An asparagine on one helix of the target, an OTU domain-containing protein from Paramecium, lay at the heart of this site, reached by two loops of the starting nanobody. Every structure and every shift in binding described here was computed, and none was checked by experiment.

The target was: MIDVKGDGNCLFRCVALALQGTQNTHHDFRLMCANIIQENQTLFKDKIHQGMLKQYDPQKDVFQQYVQQVQNGQIMGGLIELQALSLGLNVEFNVEGIGNKLLDIGLSHNPKKQIELCRIKNDKYKDGHYMFKKIHKIKKKK

The starting nanobody, numbered sequentially along its chain, was: QVQLQESGGGLVQAGGSLRLSCAASGSLIEGLSVGWYRQAPGKQREFVAISRVLRTDYAGSVKGRFTISRDNAKNTVYLQMNSLEPEDTAVYYCNVRIVTDNYWGQGTQVTVSA

Computed backbone of the complex, before any changes:
Amino acid sequence: MIDVKGDGNCLFRCVALALQGTQNTHHDFRLMCANIIQENQTLFKDKIHQGMLKQYDPQKDVFQQYVQQVQNGQIMGGLIELQALSLGLNVEFNVEGIGNKLLDIGLSHNPKKQIELCRIKNDKYKDGHYMFKKIHKIKKKK
Amino acid sequence: QVQLQESGGGLVQAGGSLRLSCAASGSLIEGLSVGWYRQAPGKQREFVAISRVLRTDYAGSVKGRFTISRDNAKNTVYLQMNSLEPEDTAVYYCNVRIVTDNYWGQGTQVTVSA
């Protein structure tokens, strides 16, 4: 299990590490994520609420504010972002919590790879923290 | 900041083919919307093709003749143009869209002679 920098980009650092062997491209994956959410509003709009925003302007559309806040780094990333990245990268995420059950996360119909993550939440990481476990190819199934 | 450089334009006779390339730097294009637009003299810039994550769309006037593709390893998008017509004469621009931000190349001239 490989830890990543705890700077609000940990989910994207894990994806960059899994797919490119470095945390340095994490920003590219954040932009990709924001773009996928933007371009697939019918999949994500009902999952997004004003309470998820870091800053709320009632004169602006909630969905557009969410996408902007993902894009600019105000939103750390969670389930919606994993679903968006699964769709865009054609991967499945498998997320394990400390002491918790394994969760499969993905919107891709036929993912080619599985990225295994561990998520912890504690006093240091009140909003959660992701760490990278491993990546492997998925064999074709019926 | 995304930077885009088109290449592959030139002079070709009607019925001929060209392949345009657009090399991107400053961001990975994988997972982004990448496309091609064109502008003939005295006309507005018009849509040609776009490659999105889940679908590819073409302008009606080029459908069946043009094919957009990409090579994510080279961070490059392509436009294969077949069965070219004089009406395809234009400056062709590569576009990358990130959410609502658009990035454009300098353009490459395509001239189709009768």

That asparagine, the target's Asn35, made backbone hydrogen bonds with the binder's Gly31 and Val99. Around it, the target offered hydrophobic Leu31 and Met32, with acidic Asp28 and Glu39 on either flank.

## L28K

The L28K variant was predicted to leave the nanobody about as able to bind as before. In CDR1, lysine still lay against target Asp28 but lacked leucine's backbone hydrogen bond to it. The binder's Ser27 also lost its bond to that aspartate, and its Glu30 left target Met32. The starting sequence remained the working design.

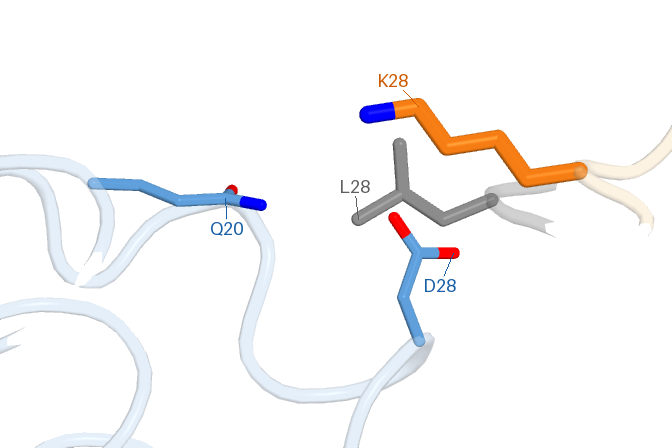
L28K is shown with the old side chain in gray, the new one in orange, and target Gln20 and Asp28 in blue. Only one of the repeated predictions is pictured each time, with dashes for its possible hydrogen bonds; some don't hold up in repeat predictions, and the text doesn't count them.

## E30M

E30M came out as favorable for predicted binding. Glutamate at this CDR1 position had rested against target Met32, whereas methionine reached both Met32 and Phe29. A flexible, nonpolar chain probably suited that greasy patch better than a charge did. The edit entered the working design.

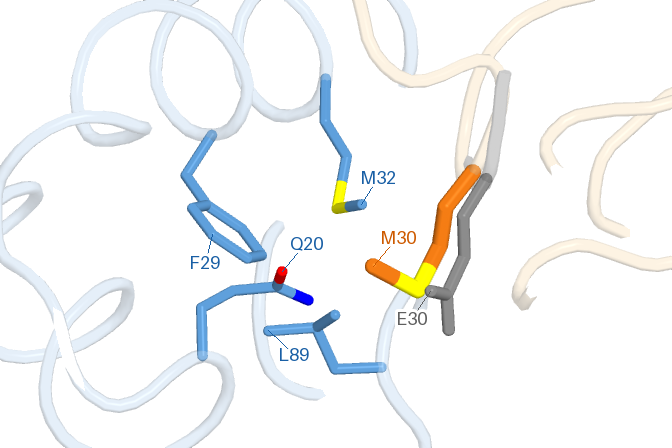
E30M is shown with target Gln20, Phe29, Met32 and Leu89.

## S27L

For S27L, the computed binding outlook was strongly negative. Serine in CDR1 had hydrogen-bonded to target Asp28, while leucine only grazed Asp28 and Leu31. The backbone bonds from binder Leu28 to target Asp28 and from binder Val99 to target Asn35 also disappeared, suggesting that the extra bulk unsettled more than one loop.

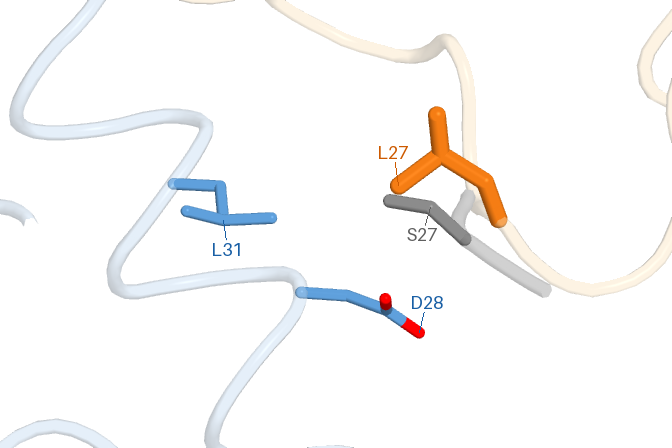
S27L appears beside target Asp28 and Leu31.

## L32F

When it came to L32F, modelled binding got much worse. The CDR1 leucine had only brushed target Leu31, Met32 and Asn35, yet with phenylalanine the nanobody could not be placed reliably. Perhaps the ring had no room, although there were no trustworthy new contacts to show it.

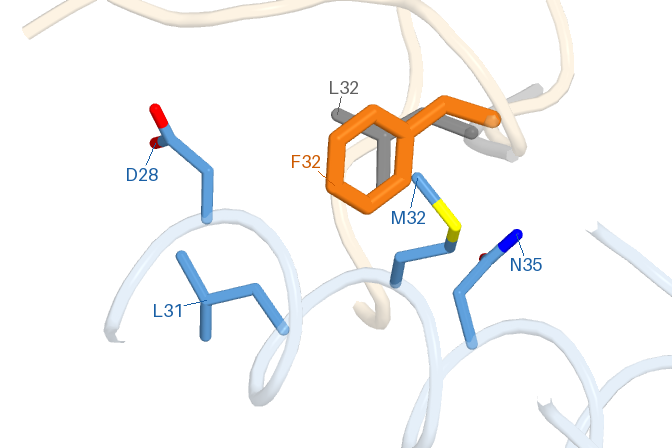
L32F is shown with target Asp28, Leu31, Met32 and Asn35.

## S27F

Relative to the working design, S27F was expected to be highly detrimental to binding. It removed the hydroxyl that had bonded to target Asp28, and no dependable arrangement of the complex emerged. Taken with the leucine variant, this suggested that the position tolerated large hydrophobic groups poorly.

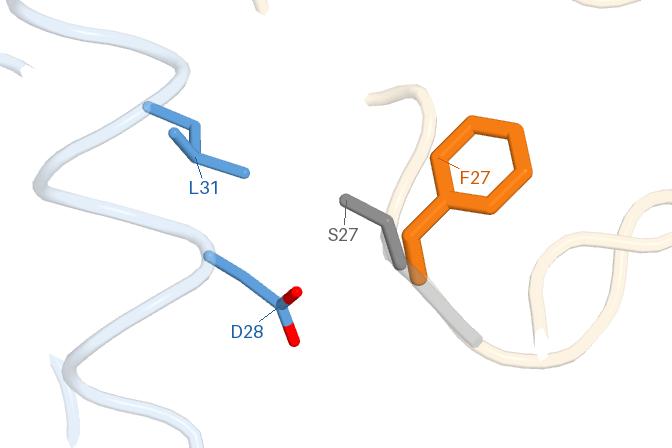
S27F appears with target Asp28 and Leu31.

## V53K

For predicted binding, V53K was very harmful. Valine in CDR2 had sat against target Gly88, and with lysine the binding geometry became uncertain. A long, charged chain may have been a poor match for this largely nonpolar corner.

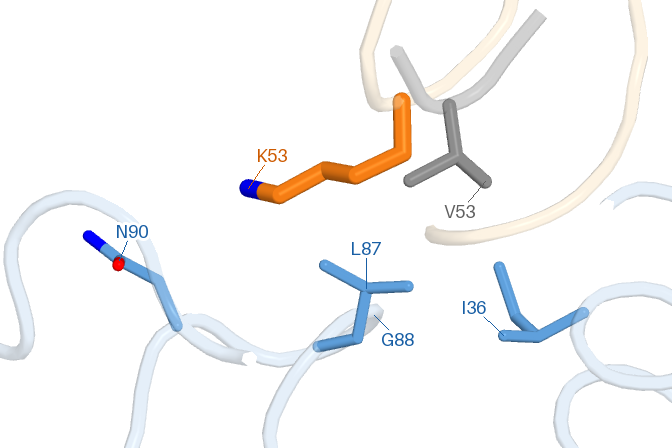
V53K is shown with target Ile36, Leu87, Gly88 and Asn90.

## I98L

The I98L variant was predicted to leave the nanobody less able to bind. Both isoleucine and leucine at this CDR3 position leaned on target Leu31, so the contacts did not explain the loss. The working design still carried E30M alone.

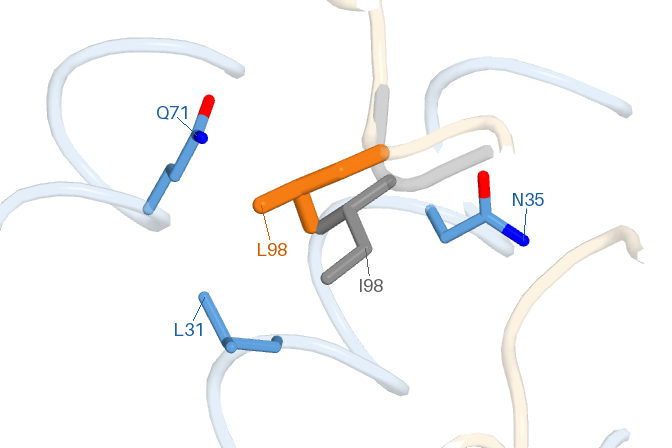
I98L appears among target Leu31, Asn35 and Gln71.

## L28K alongside Met30

L28K, now made on the design carrying E30M, was computed to be favorable. Lysine exchanged leucine's backbone hydrogen bond to target Asp28 for a salt bridge, still lying against that residue. Binder Val53 gained contact with target Ile36, while binder Ser27 lost its bond to Asp28 and binder Val99 left target Val67.

The charge pair, absent when this edit first appeared, plausibly made the difference. The same substitution could evidently fare differently once a neighbour had changed. Lys28 was carried forward.

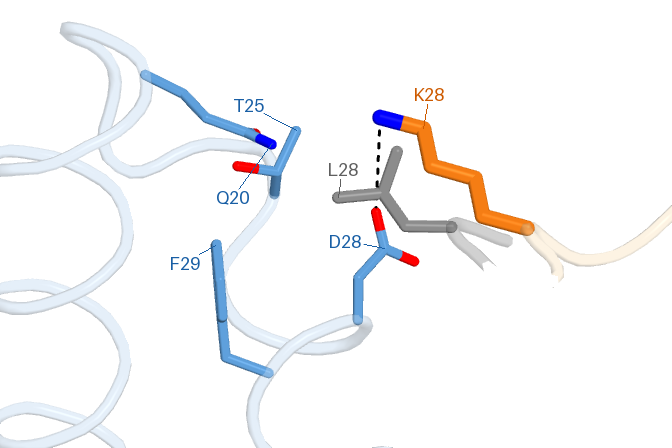
L28K is shown with target Gln20, Thr25, Asp28 and Phe29.

## D57E/V99G

For D57E/V99G, the predicted binding outlook was positive. Position 57 in CDR2 made no lasting contact with the target as either acid. In CDR3, glycine gave up valine's packing against target Ala34, Gln38 and Gln71 but kept the backbone bond to Asn35.

New backbone bonds joined binder Arg97 to target Asn35 and binder Ile98 to target Gln71, and binder Arg52 settled against target Glu39. In exchange, the binder's Gly31 lost its bond to Asn35, and its Met30 and Val53 left target Phe29 and Gly88, respectively. Glycine may have let CDR3 sit closer, but neither edit was tried alone, so neither could take the credit. Both joined the working design.

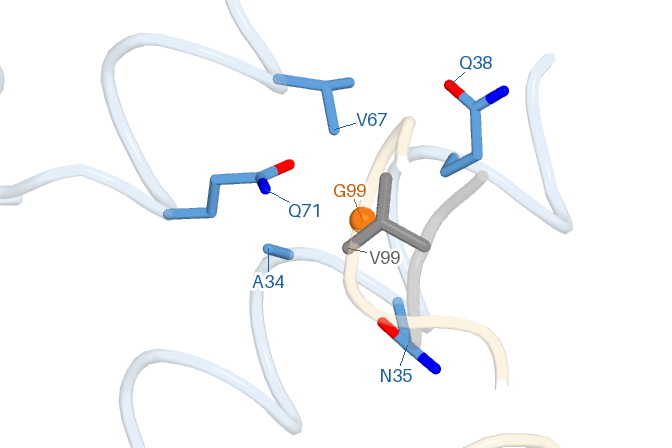
V99G appears with target Ala34, Asn35, Gln38, Val67 and Gln71.

## L54R

With L54R, modelled binding got far worse. The CDR2 leucine had packed against target Leu87, whereas arginine lay against Gly88 and Asn90 and hydrogen-bonded to the latter. Binder Gly31 regained its bond to target Asn35, but binder Arg97 and Gly99 lost theirs. The new polar contacts apparently could not repay the loss of hydrophobic packing and the disturbance to CDR3.

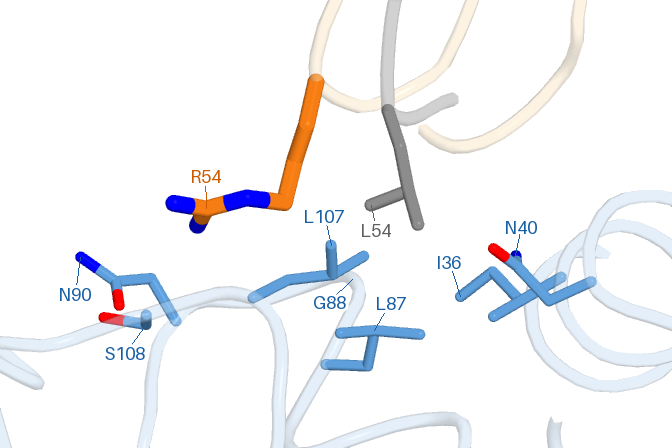
L54R is shown with target residues including Leu87, Gly88 and Asn90.

## S33D

Compared with the working design, S33D was expected to be severely detrimental to binding. Serine in CDR1 had hydrogen-bonded to target Glu39, and aspartate put a negative charge right beside that carboxylate. Repulsion was the likely cause, even though binder Arg97 gained a salt bridge to the same glutamate.

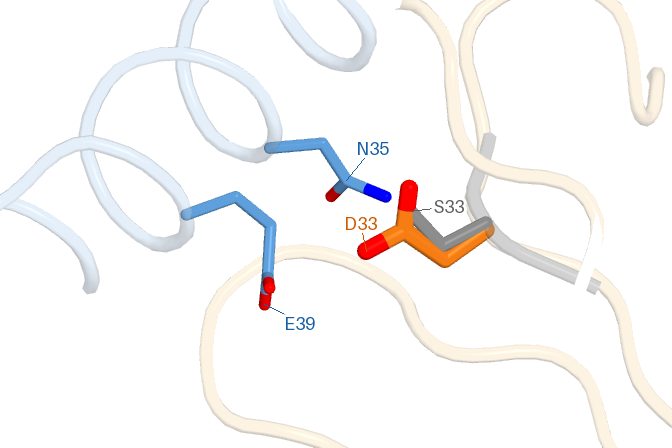
S33D appears beside target Asn35 and Glu39.

## G31A

For computed binding, G31A was harmful. Glycine in CDR1 had only skimmed target Leu31, Met32 and Asn35. Alanine pressed against the target's Asp28 and Met32, but binder Lys28 lost its salt bridge. The added methyl group seemed to cost more than its packing returned.

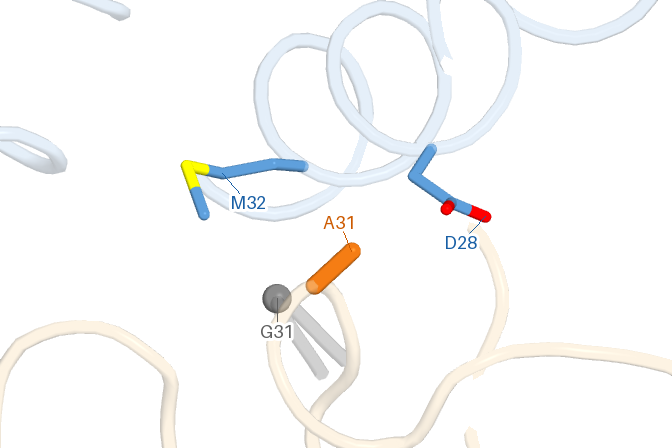
G31A is shown with target Asp28 and Met32.

## G99H

The G99H variant was predicted to leave the nanobody a weaker binder. Histidine hydrogen-bonded to target Gln64 and touched Val67 and Gln68. However, binder positions 97 and 99 lost their backbone bonds to target Asn35, and binder Ile98 came away from target Leu31. Although binder Met30 and Gly31 recovered contacts, the larger side chain had probably displaced CDR3 from a better seat.

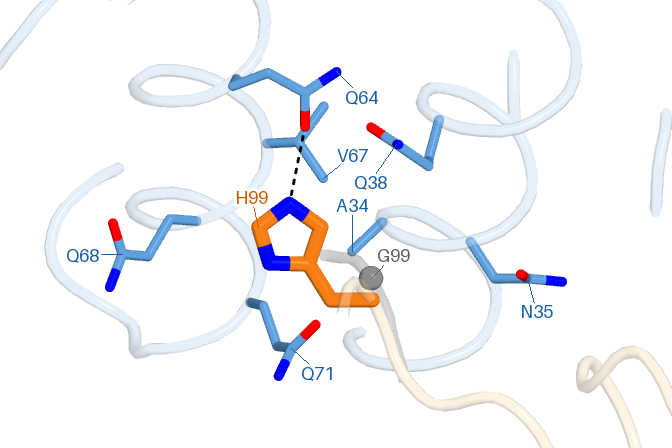
G99H appears with target residues including Asn35, Gln64, Val67 and Gln68.

## L54Y

L54Y came out as unfavorable for predicted binding. Tyrosine hydrogen-bonded to target Glu39 and Asn40 and rested on Gly88, giving up leucine's contact with Leu87. As with arginine here, binder Val53 also left target Ile36. Both variants thus pointed to the value of CDR2's hydrophobic contacts.

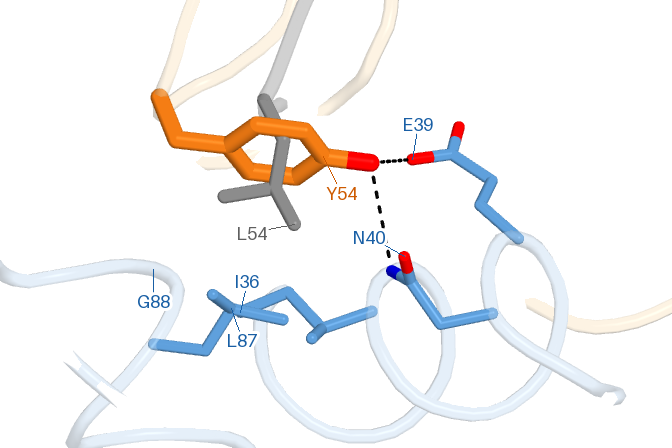
L54Y is shown with target Ile36, Glu39, Asn40, Leu87 and Gly88.

## T100L

For T100L, the modelled binding outlook was negative. Threonine in CDR3 had packed against target Gln64 and Val67 while hydrogen-bonding to Gln68 and Gln71. Leucine extended the packing to target Gln38 and Gln68 and kept a backbone bond to Gln71, but lost the side-chain bonds. Binder Leu32 also left target Leu31. This glutamine-rich surface seemed to prefer a hydroxyl, and threonine stayed.

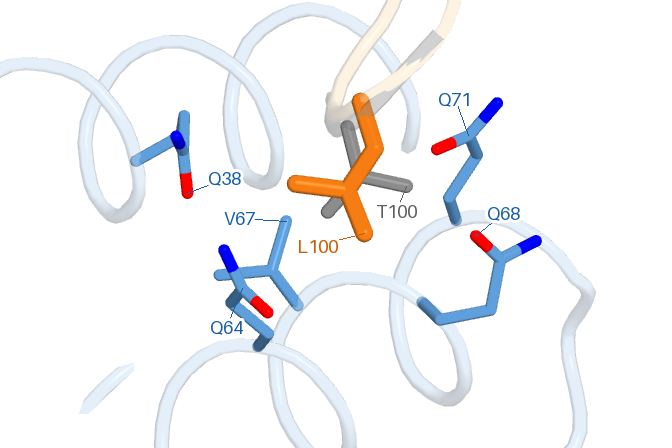
T100L appears among target Gln38, Gln64, Val67, Gln68 and Gln71.

## The design and its target

The best design carried L28K/E30M/D57E/V99G. Its interface was modelled with confidence, and it was predicted to bind far better than the starting nanobody.

Its sequence was: QVQLQESGGGLVQAGGSLRLSCAASGSKIMGLSVGWYRQAPGKQREFVAISRVLRTEYAGSVKGRFTISRDNAKNTVYLQMNSLEPEDTAVYYCNVRIGTDNYWGQGTQVTVSA

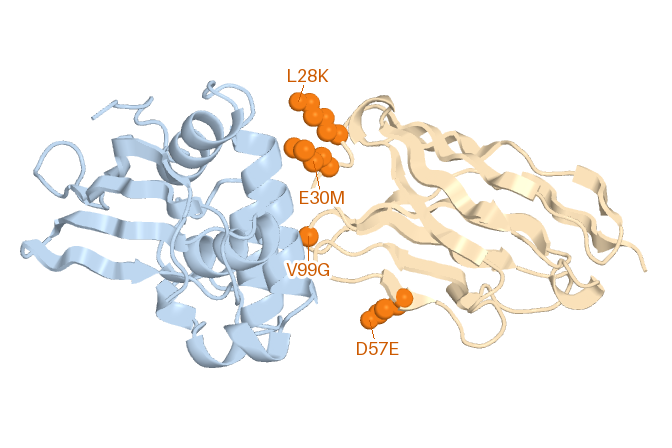
The whole final complex is shown with the target in pale blue, the binder in pale orange, and side chains that differ from the start as orange spheres.

So what did this target want? At its acidic flanks, the predictions favored positive charges and hydrogen-bond donors: binder Lys28 for target Asp28, and binder Ser33 and Arg52 for target Glu39. Lysine helped only once the binder carried Met30, although that methionine's own packing did not persist in the final model.

On the target's nonpolar surface, they favored aliphatic side chains, with binder Leu32 and Ile98 on target Leu31, binder Val53 on target Ile36, and binder Leu54 on target Leu87. In CDR3, they favored backbone bonds to target Asn35 and Gln71, with glycine at position 99 and threonine's hydroxyl at position 100.

The predictions argued against added bulk at binder positions 27, 31, 32 and 99, an acid facing target Glu39, and long basic side chains at binder positions 53 and 54. They repeatedly disfavored variants that gained new contacts at the expense of the salt bridge, hydrogen bonds or hydrophobic packing already in place.